# An antibody Fv against a Streptomyces thioredoxin family protein

The target is a thioredoxin family protein from Streptomyces, and the sequence shown may be just one domain of it.

Target sequence: MKYASAVIEVNSVEQFSELLDTEPRLIVMFTATWCGPCRAIKPEFDRQSMEHGTVTFASVDIDRTPELARQFRIRQVPTFFAIVDGEQHDNFSGANWQRLDDMVHYLASH

Starting antibody Fv: VH: EVQLQQSGAELVRPGALVKLSCKASGFNIRGYNIHWVKQRPEQGLEWIGRIYTLINYAIYDPKFQGKASITADTSSNTAYLQLSSLTSEDTAVYYCARDIRTSRLSALGYWGQGTSVTVSS VL: DIQMTQSPASLSVSVGETVTITCRASENINNELAWYQQKQGKSPQLLVYAASNLADGVPSRFSGSGSGTQYSLKINSLQSEDFGNYYCQHYVSLKPWTFGGGTKLEIK

Predicted structure:
Amino acid sequence: MKYASAVIEVNSVEQFSELLDTEPRLIVMFTATWCGPCRAIKPEFDRQSMEHGTVTFASVDIDRTPELARQFRIRQVPTFFAIVDGEQHDNFSGANWQRLDDMVHYLASH
Amino acid sequence: EVQLQQSGAELVRPGALVKLSCKASGFNIRGYNIHWVKQRPEQGLEWIGRIYTLINYAIYDPKFQGKASITADTSSNTAYLQLSSLTSEDTAVYYCARDIRTSRLSALGYWGQGTSVTVSS
Amino acid sequence: DIQMTQSPASLSVSVGETVTITCRASENINNELAWYQQKQGKSPQLLVYAASNLADGVPSRFSGSGSGTQYSLKINSLQSEDFGNYYCQHYVSLKPWTFGGGTKLEIK
């Protein structure tokens, strides 16, 4: 790890279910190691995780945990989901820094 | 109005398999947990398990692992409980239930009417 | 696993009396406790969640209290429609959920 991060790497459906049980404000980044745009936005995702302690940040590698990628119907990476109390509130695809910031602030204010 | 409508009573033989349904109306089951609860005649309530419909993942009380299988079909807004290798101990009323949505996993606020399963030899 | 010990198992009381049912958890459940009423032939109905919060539509004569491992359901000024079975239940995260053994409330 090259910089500080509070991002939880999710490696199983079971681990995700535990987050759904315990984390009322969850942002999930679907990513892949081969994804250039994912590598470009990851430092900002990591930075936001350290600045917004009331929001839980998680990442899912679509190749390592393909079951989650299938359940969320991931067609491209990166893709981000905002989840509040187990309900999907928003999602977007692509390395869009403004949309990421908007999503994080939405979660922090709810 | 949130409602859970369960399938009708079942009379089955020992060793058989039964699949019970729980159809939701007034809400979309995707993103809610659907729970199953067993009640034997003149006995208390036992939690069987729940399904996280958002991720299609079920967890069970250890007593029901290998006995119960919980699934959901979000396209039909229906959850299912399958019971295998039935014995007389499986004779019970089975309820489906949904939690009340709060900031965290919470109590069961909405219940189906129950499905009676009778296992007779 | 968390065990829930509920008492009494049965109770015969008159309309207008006050009833207290207790529930003990085998470990701290941090107020993640619900109470349910089940009338004969009906599904359970939620009365109380988070140990002390009344569910919508539940009469104010019902109240929940407690913390840690000890919890109670109180029914003031009992009405004839209150007879039936009562169950406590913990809903602690990351644990199998369990119900108390139940209390049968009979109207004398």

The site takes in the target's helical stretch from Val13 to Thr22, further helical residues Leu68, Gln71 and Phe72, and a strand and loop region from Ile83 to Gln88. Antibody residues are marked VH or VL and numbered sequentially along each chain, and unmarked residues belong to the target.

All structures and binding effects here are inferred by computation, and none has been observed in an experiment. Each variant is made from, and compared with, the best design so far, called the reference.

## CDR-H2 and CDR-L3 along the target helix

What happens when VH tyrosine 57 goes to aspartate and VL leucine 94 to tyrosine?

The variant ranks far lower than the starting design, which stays the reference. Originally, VH Tyr57 in CDR-H2 lies against Val13, Glu14 and Ser17, and VL Leu94 in CDR-L3 rests on Glu18. The variant yields no reliable model of the complex, so its contacts are unknown. Aspartate would remove a broad ring and put negative charge near Glu14, a plausible cost, though either mutation could be responsible.

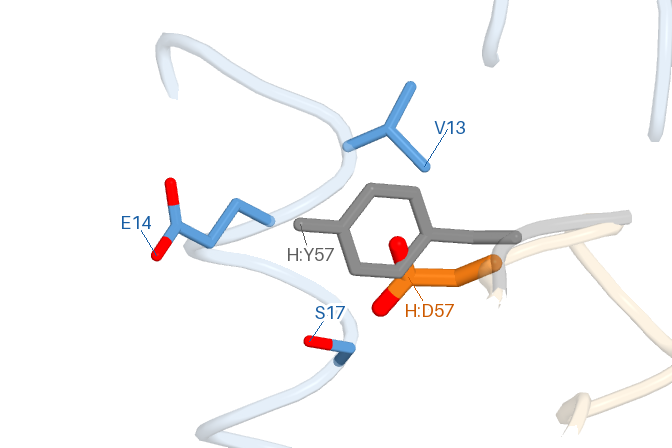
VH tyrosine 57 to aspartate, overlaid on the reference pose near Val13, Glu14 and Ser17, with the old side chain gray, the new one orange and target residues blue. Throughout, dashed lines are the polar contacts of just the one model drawn; some don't hold up in repeat predictions, and the text doesn't count them.

How does VH tyrosine 52 to threonine fare alongside VH isoleucine 55 to glutamine?

This pair is strongly disfavored by the calculation. In the reference, VH Tyr52 covers Ser17, Leu20 and Asp21 and hydrogen-bonds to the aspartate. VH Ile55 nestles among Val13, Phe16, Ser17, Leu20, Leu68 and Phe72, a mostly hydrophobic patch. The variant cannot be placed with confidence. Threonine probably falls short of Asp21, while glutamine would bring a polar amide onto a greasy surface.

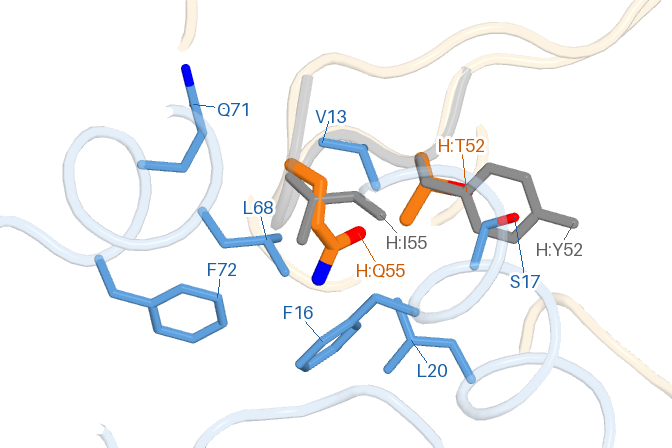
VH tyrosine 52 to threonine and isoleucine 55 to glutamine, overlaid on the reference pose near Phe16, Ser17, Leu20 and Phe72.

What is the effect of VL serine 93 to alanine?

It gives a better predicted binder, which becomes the reference. Serine and alanine alike only graze Asp21 and Thr22 from this CDR-L3 position, so the contacts do not explain the gain. Losing the hydroxyl might spare a poorly satisfied polar group or alter the loop's preferred shape.

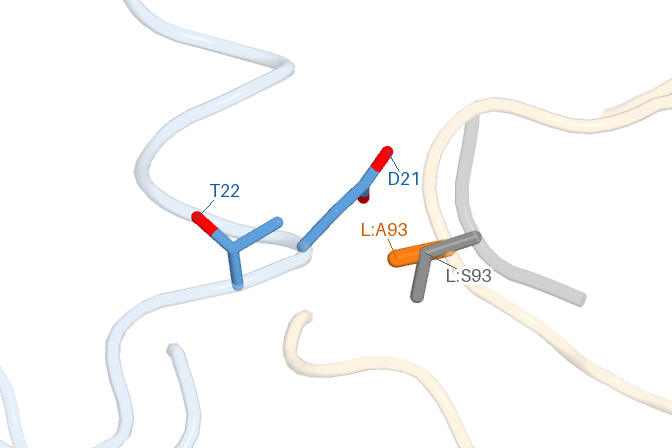
VL serine 93 to alanine, beside Asp21 and Thr22.

## The first two VH loops

What comes of VH isoleucine 55 to valine with VH tyrosine 57 to arginine?

The variant underperforms badly in silico and is dropped. No dependable pose emerges to replace the fit of VH Ile55 in the hydrophobic patch and VH Tyr57 along the helix. Valine is one carbon smaller and may leave a gap. Arginine could in principle pair with Glu14, but may cover Val13 less well than a ring does. The two effects cannot be separated here.

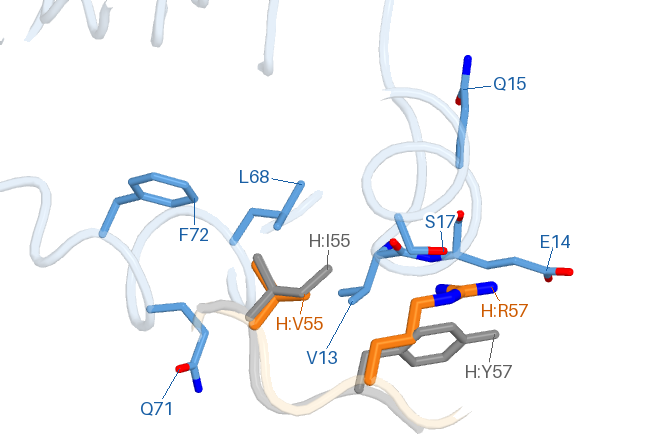
VH isoleucine 55 to valine and tyrosine 57 to arginine, overlaid on the reference pose near Val13, Glu14, Ser17 and Phe72.

And VH arginine 30 to valine together with VH tyrosine 52 to arginine?

The combination is predicted to be very harmful. VH Arg30 in CDR-H1 hydrogen-bonds to the backbone of Gln71, although it sits near the like-charged Arg73. Valine removes that possible repulsion but has no lasting contact with the target. VH Arg52 still touches Leu20 and forms a salt bridge with Asp21, yet loses the tyrosine's contact with Ser17. The new charge pair apparently cannot make up for what is given away.

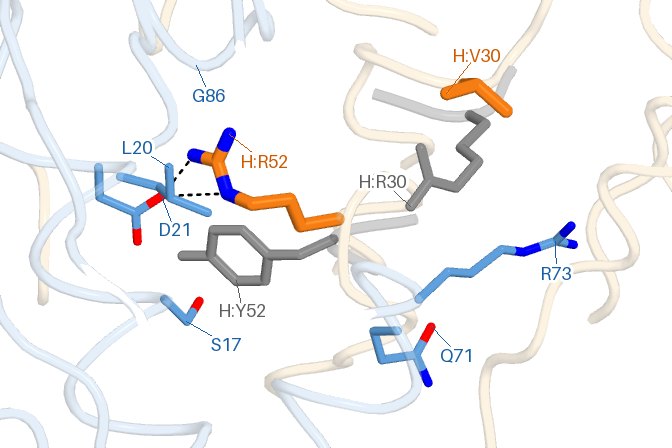
VH arginine 30 to valine and tyrosine 52 to arginine, with Ser17, Leu20, Asp21, Gln71 and Arg73.

What does VH isoleucine 55 to serine do on its own?

It makes a much poorer predicted binder, and the reference stands. Where isoleucine reaches Phe16, Leu20, Leu68 and Phe72, the serine variant has no trustworthy pose. A small polar side chain would leave that hydrophobic surface largely uncovered, and this time no second mutation shares the blame.

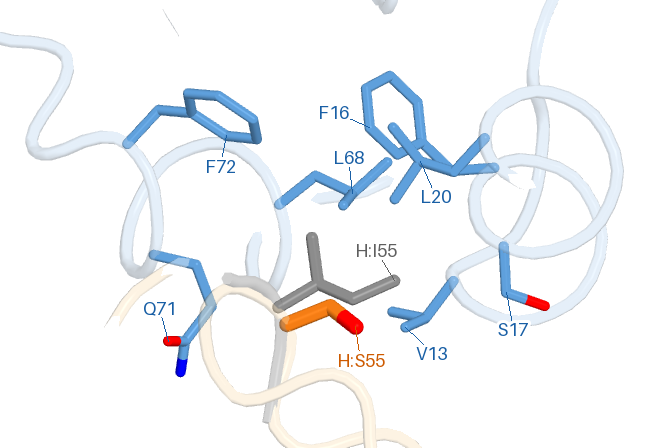
VH isoleucine 55 to serine, overlaid on the reference pose near Phe16, Leu20, Leu68 and Phe72.

## The acidic helix face and the hydrophobic patch

How does the design respond to VL leucine 94 to arginine and VL lysine 95 to arginine?

The variant outperforms the reference in silico and takes its place, with VL Ala93 retained. VL Leu94 touches Glu18 and Thr22, whereas VL Arg94 keeps only Glu18. Neither residue at VL position 95 engages the target consistently. Elsewhere, VH Tyr32 now leans on Glu87 and hydrogen-bonds to it, while VH Arg30 loses its bond to the Gln71 backbone. Positive charge plausibly suits a helix bearing Glu18 and Asp21, but the gain belongs to the pair.

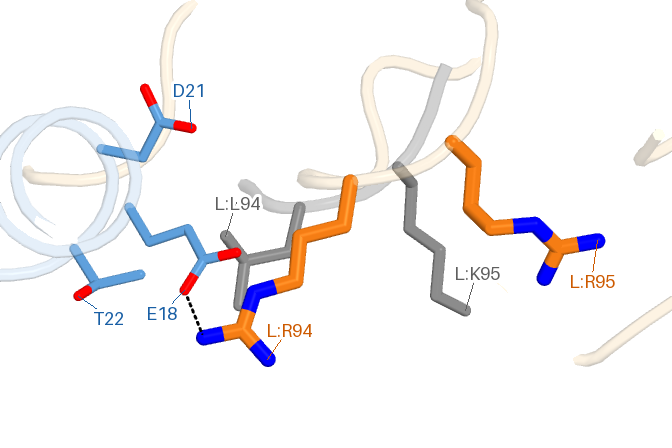
VL leucine 94 to arginine and lysine 95 to arginine, with Glu18, Asp21 and Thr22.

Where does VH isoleucine 55 to tyrosine leave the design?

It ranks far below the reference. The isoleucine's close fit in the hydrophobic patch gives way to a complex that cannot be modelled reliably. Tyrosine has ample nonpolar surface, but its long, flat ring and hydroxyl may not fit the space. Taken with the serine result, this suggests that both size and polarity matter here.

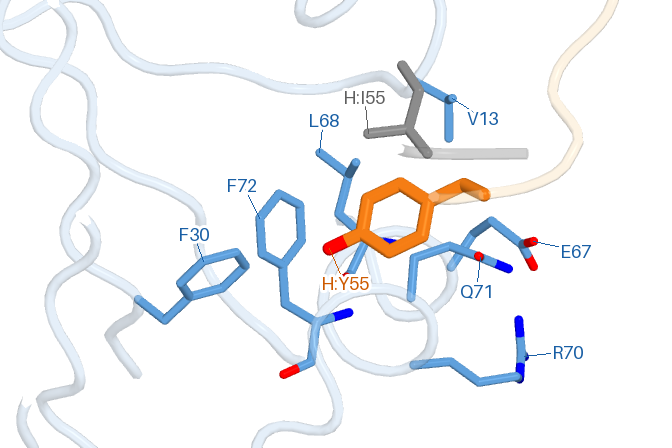
VH isoleucine 55 to tyrosine, overlaid on the reference pose near Val13, Leu68, Gln71 and Phe72.

What follows from VL arginine 94 to isoleucine?

The calculation heavily disfavors it, so arginine stays. Isoleucine still lies against Glu18 and adds a hydrogen bond from its backbone to Asp21. VH Arg30 regains its bond to the Gln71 backbone, while VH Tyr32 loses hold of Glu87. These exchanges alone hardly explain so large a drop, but removing positive charge beside an acidic surface is a likely contributor.

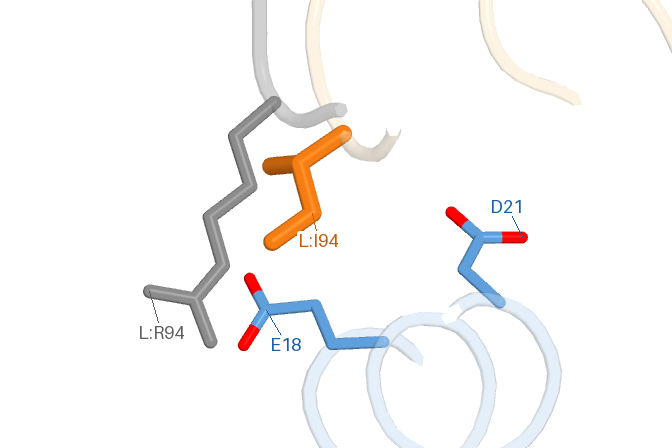
VL arginine 94 to isoleucine, beside Glu18 and Asp21.

## From the hydrophobic patch to the strand and loop

How do VH leucine 54 to alanine and VH arginine 101 to tyrosine perform together?

They underperform by a wide margin in silico. In the reference, VH Leu54 sits against Leu20 and Phe72, and VH Arg101 in CDR-H3 lies along Asp85 and hydrogen-bonds to its backbone. The variant's placement is uncertain. Alanine would strip away hydrophobic contact, and tyrosine would remove a positive charge near an aspartate. Either could account for the result.

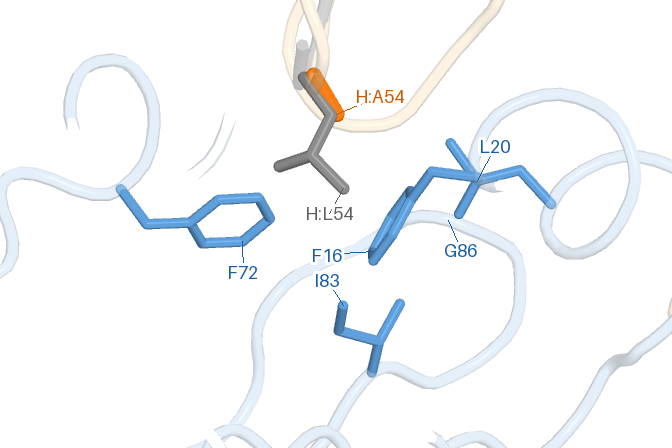
VH leucine 54 to alanine, overlaid on the reference pose near Phe16, Leu20, Phe72 and Ile83.

What about VH isoleucine 55 to phenylalanine with VH tyrosine 57 to tryptophan?

This is a far poorer predicted binder than the reference. Both mutations enlarge side chains that already lie close to Val13 and Ser17, and no convincing pose is found. Crowding is a reasonable guess. Phenylalanine lacks tyrosine's hydroxyl, hinting that bulk is enough to cause trouble at VH position 55, though the tryptophan clouds that reading.

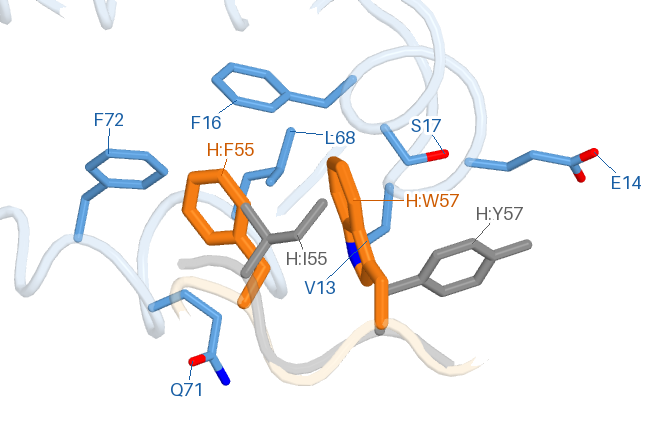
VH isoleucine 55 to phenylalanine and tyrosine 57 to tryptophan, overlaid on the reference pose near Val13, Glu14, Ser17 and Phe72.

What results from VH leucine 54 to glutamine plus VL arginine 94 to tyrosine?

The pair is predicted to do substantial harm and is not kept. The reference has VH Leu54 on Leu20 and Phe72 and VL Arg94 on Glu18, while the variant has no reliable arrangement. One mutation puts a polar group against hydrophobic residues and the other removes a charge from beside acidic ones, so both may be mismatched.

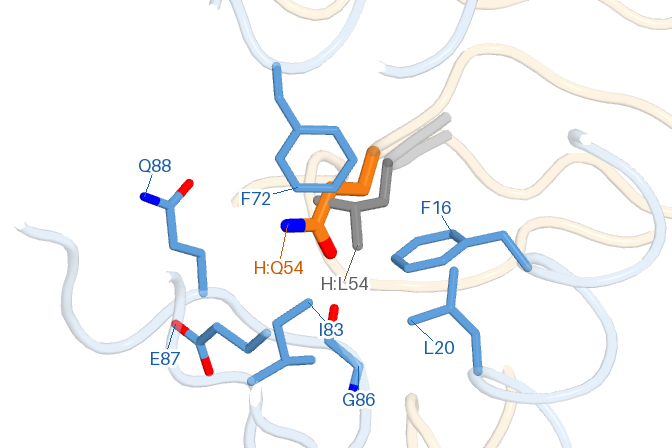
VH leucine 54 to glutamine, with Leu20, Phe72, Ile83 and Gln88.

How does the calculation treat VH glycine 31 to asparagine with VH threonine 102 to isoleucine?

It favors the variant, which becomes the reference and carries the earlier VL mutations forward. VH Gly31 only brushes Asp85, Gly86 and Glu87. Asparagine extends against Glu87 and hydrogen-bonds to the backbone of Gln88, while neighboring VH Tyr32 gives up its Glu87 contacts. VH position 102 stays largely clear of the target before and after. The amide's bond to the strand is the visible candidate for the gain, but an indirect effect of isoleucine on CDR-H3 remains possible.

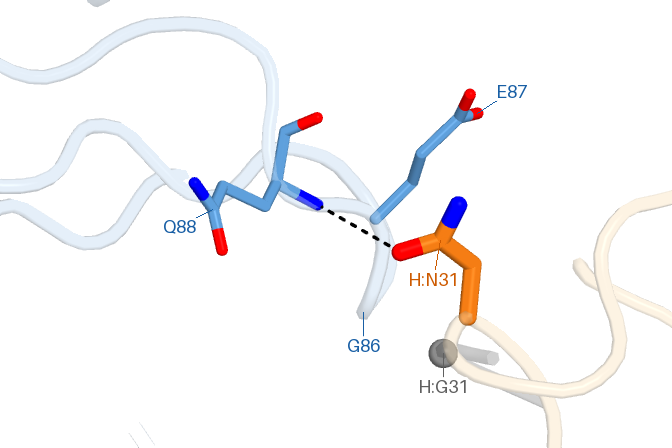
VH glycine 31 to asparagine, with Gly86, Glu87 and Gln88.

## In and around CDR-H2

What does VH arginine 50 to asparagine change?

The design ranks much lower, and the reference is kept. VH Arg50 forms a salt bridge with Asp21, whereas the shorter, neutral asparagine makes no stable contact. VL Arg95 picks up a salt bridge to Asp21, but VH Leu105 loses its backbone-to-backbone hydrogen bond with that residue, and VL Arg94 leaves Glu18. VH Arg50 seems to organize its surroundings in a way a substitute charge pair does not.

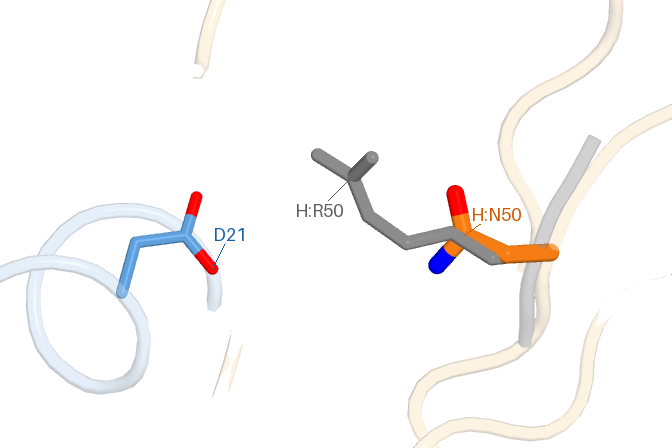
VH arginine 50 to asparagine, beside Asp21.

How does VH isoleucine 55 to glutamine fare as a single mutation?

It is sharply disfavored by the calculation. The isoleucine's contacts across the hydrophobic patch are again replaced by an uncertain pose, now with VH Tyr52 intact. Glutamine alone is therefore enough for a large predicted loss, probably because its amide finds few partners among these side chains.

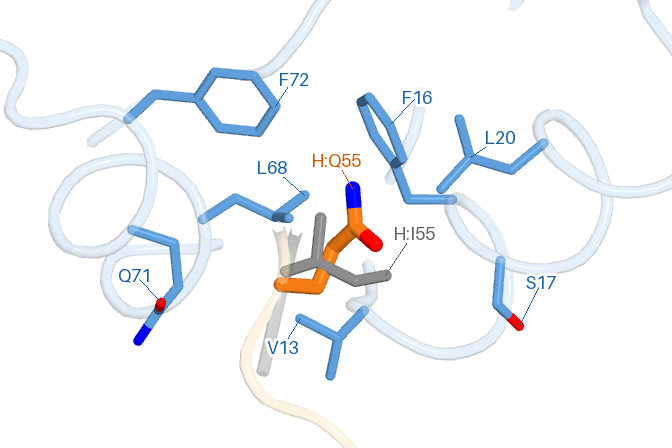
VH isoleucine 55 to glutamine, overlaid on the reference pose near Phe16, Leu20, Leu68 and Phe72.

And what of VH leucine 54 to tyrosine?

It underperforms severely in silico and is set aside. Tyrosine keeps the leucine's contacts with Leu20 and Phe72, reaches Ile83 and hydrogen-bonds to Gln88. However, VH Arg30 loses its own bond to Gln88, VH Asn56 leaves Gln71, and the backbone bond between VH Leu105 and Asp21 disappears. The larger ring appears to gain local contacts by unsettling the wider interface.

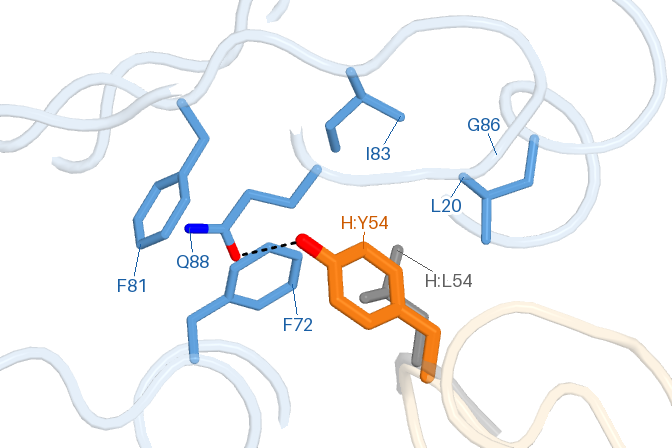
VH leucine 54 to tyrosine, with Leu20, Phe72, Ile83 and Gln88.

## The whole interface

The best design overall combines VH Asn31 and Ile102 with VL Ala93, Arg94 and Arg95. It ranks far higher than the start, and its interface is predicted with confidence.

Final antibody Fv: VH: EVQLQQSGAELVRPGALVKLSCKASGFNIRNYNIHWVKQRPEQGLEWIGRIYTLINYAIYDPKFQGKASITADTSSNTAYLQLSSLTSEDTAVYYCARDIRISRLSALGYWGQGTSVTVSS VL: DIQMTQSPASLSVSVGETVTITCRASENINNELAWYQQKQGKSPQLLVYAASNLADGVPSRFSGSGSGTQYSLKINSLQSEDFGNYYCQHYVARRPWTFGGGTKLEIK

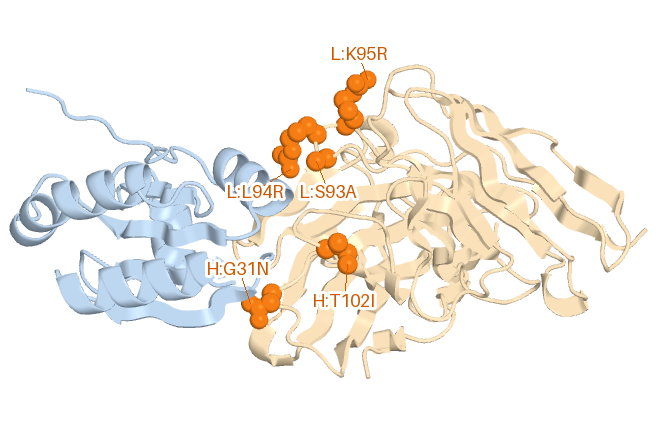
The whole final complex, with the target pale blue, the antibody pale orange and side chains that differ from the start as orange spheres.

What does this target want from a binder?

On the hydrophobic patch around Phe16, Leu20, Leu68 and Phe72, the predictions favor medium-sized aliphatic side chains: isoleucine at VH 55 and leucine at VH 54. Tyrosines at VH 52 and 57 cover the adjoining helix, though their replacements appear only in paired mutations.

The acidic face is predicted to prefer positive charge, with Asp21 as its hub. In the final model, VH Arg50 and VL Arg94 both form salt bridges to it, VH Tyr52 and the VH Leu105 backbone hydrogen-bond to it, and little VL Ala93 rests against it. VL Arg94 also touches Glu18 and hydrogen-bonds to Ser17. At the far edge, the favored design offers hydrogen-bonding side chains, with VH Arg30 reaching Gln71 and Gln88 and VH Asn31 the Gln88 backbone, while VH Arg101 lies along Asp85.

The predictions argue against polar, very small or bulky aromatic residues at VH 54 and 55, against giving up the arginines at VH 50 and VL 94, and against adding a local contact at the expense of those around it.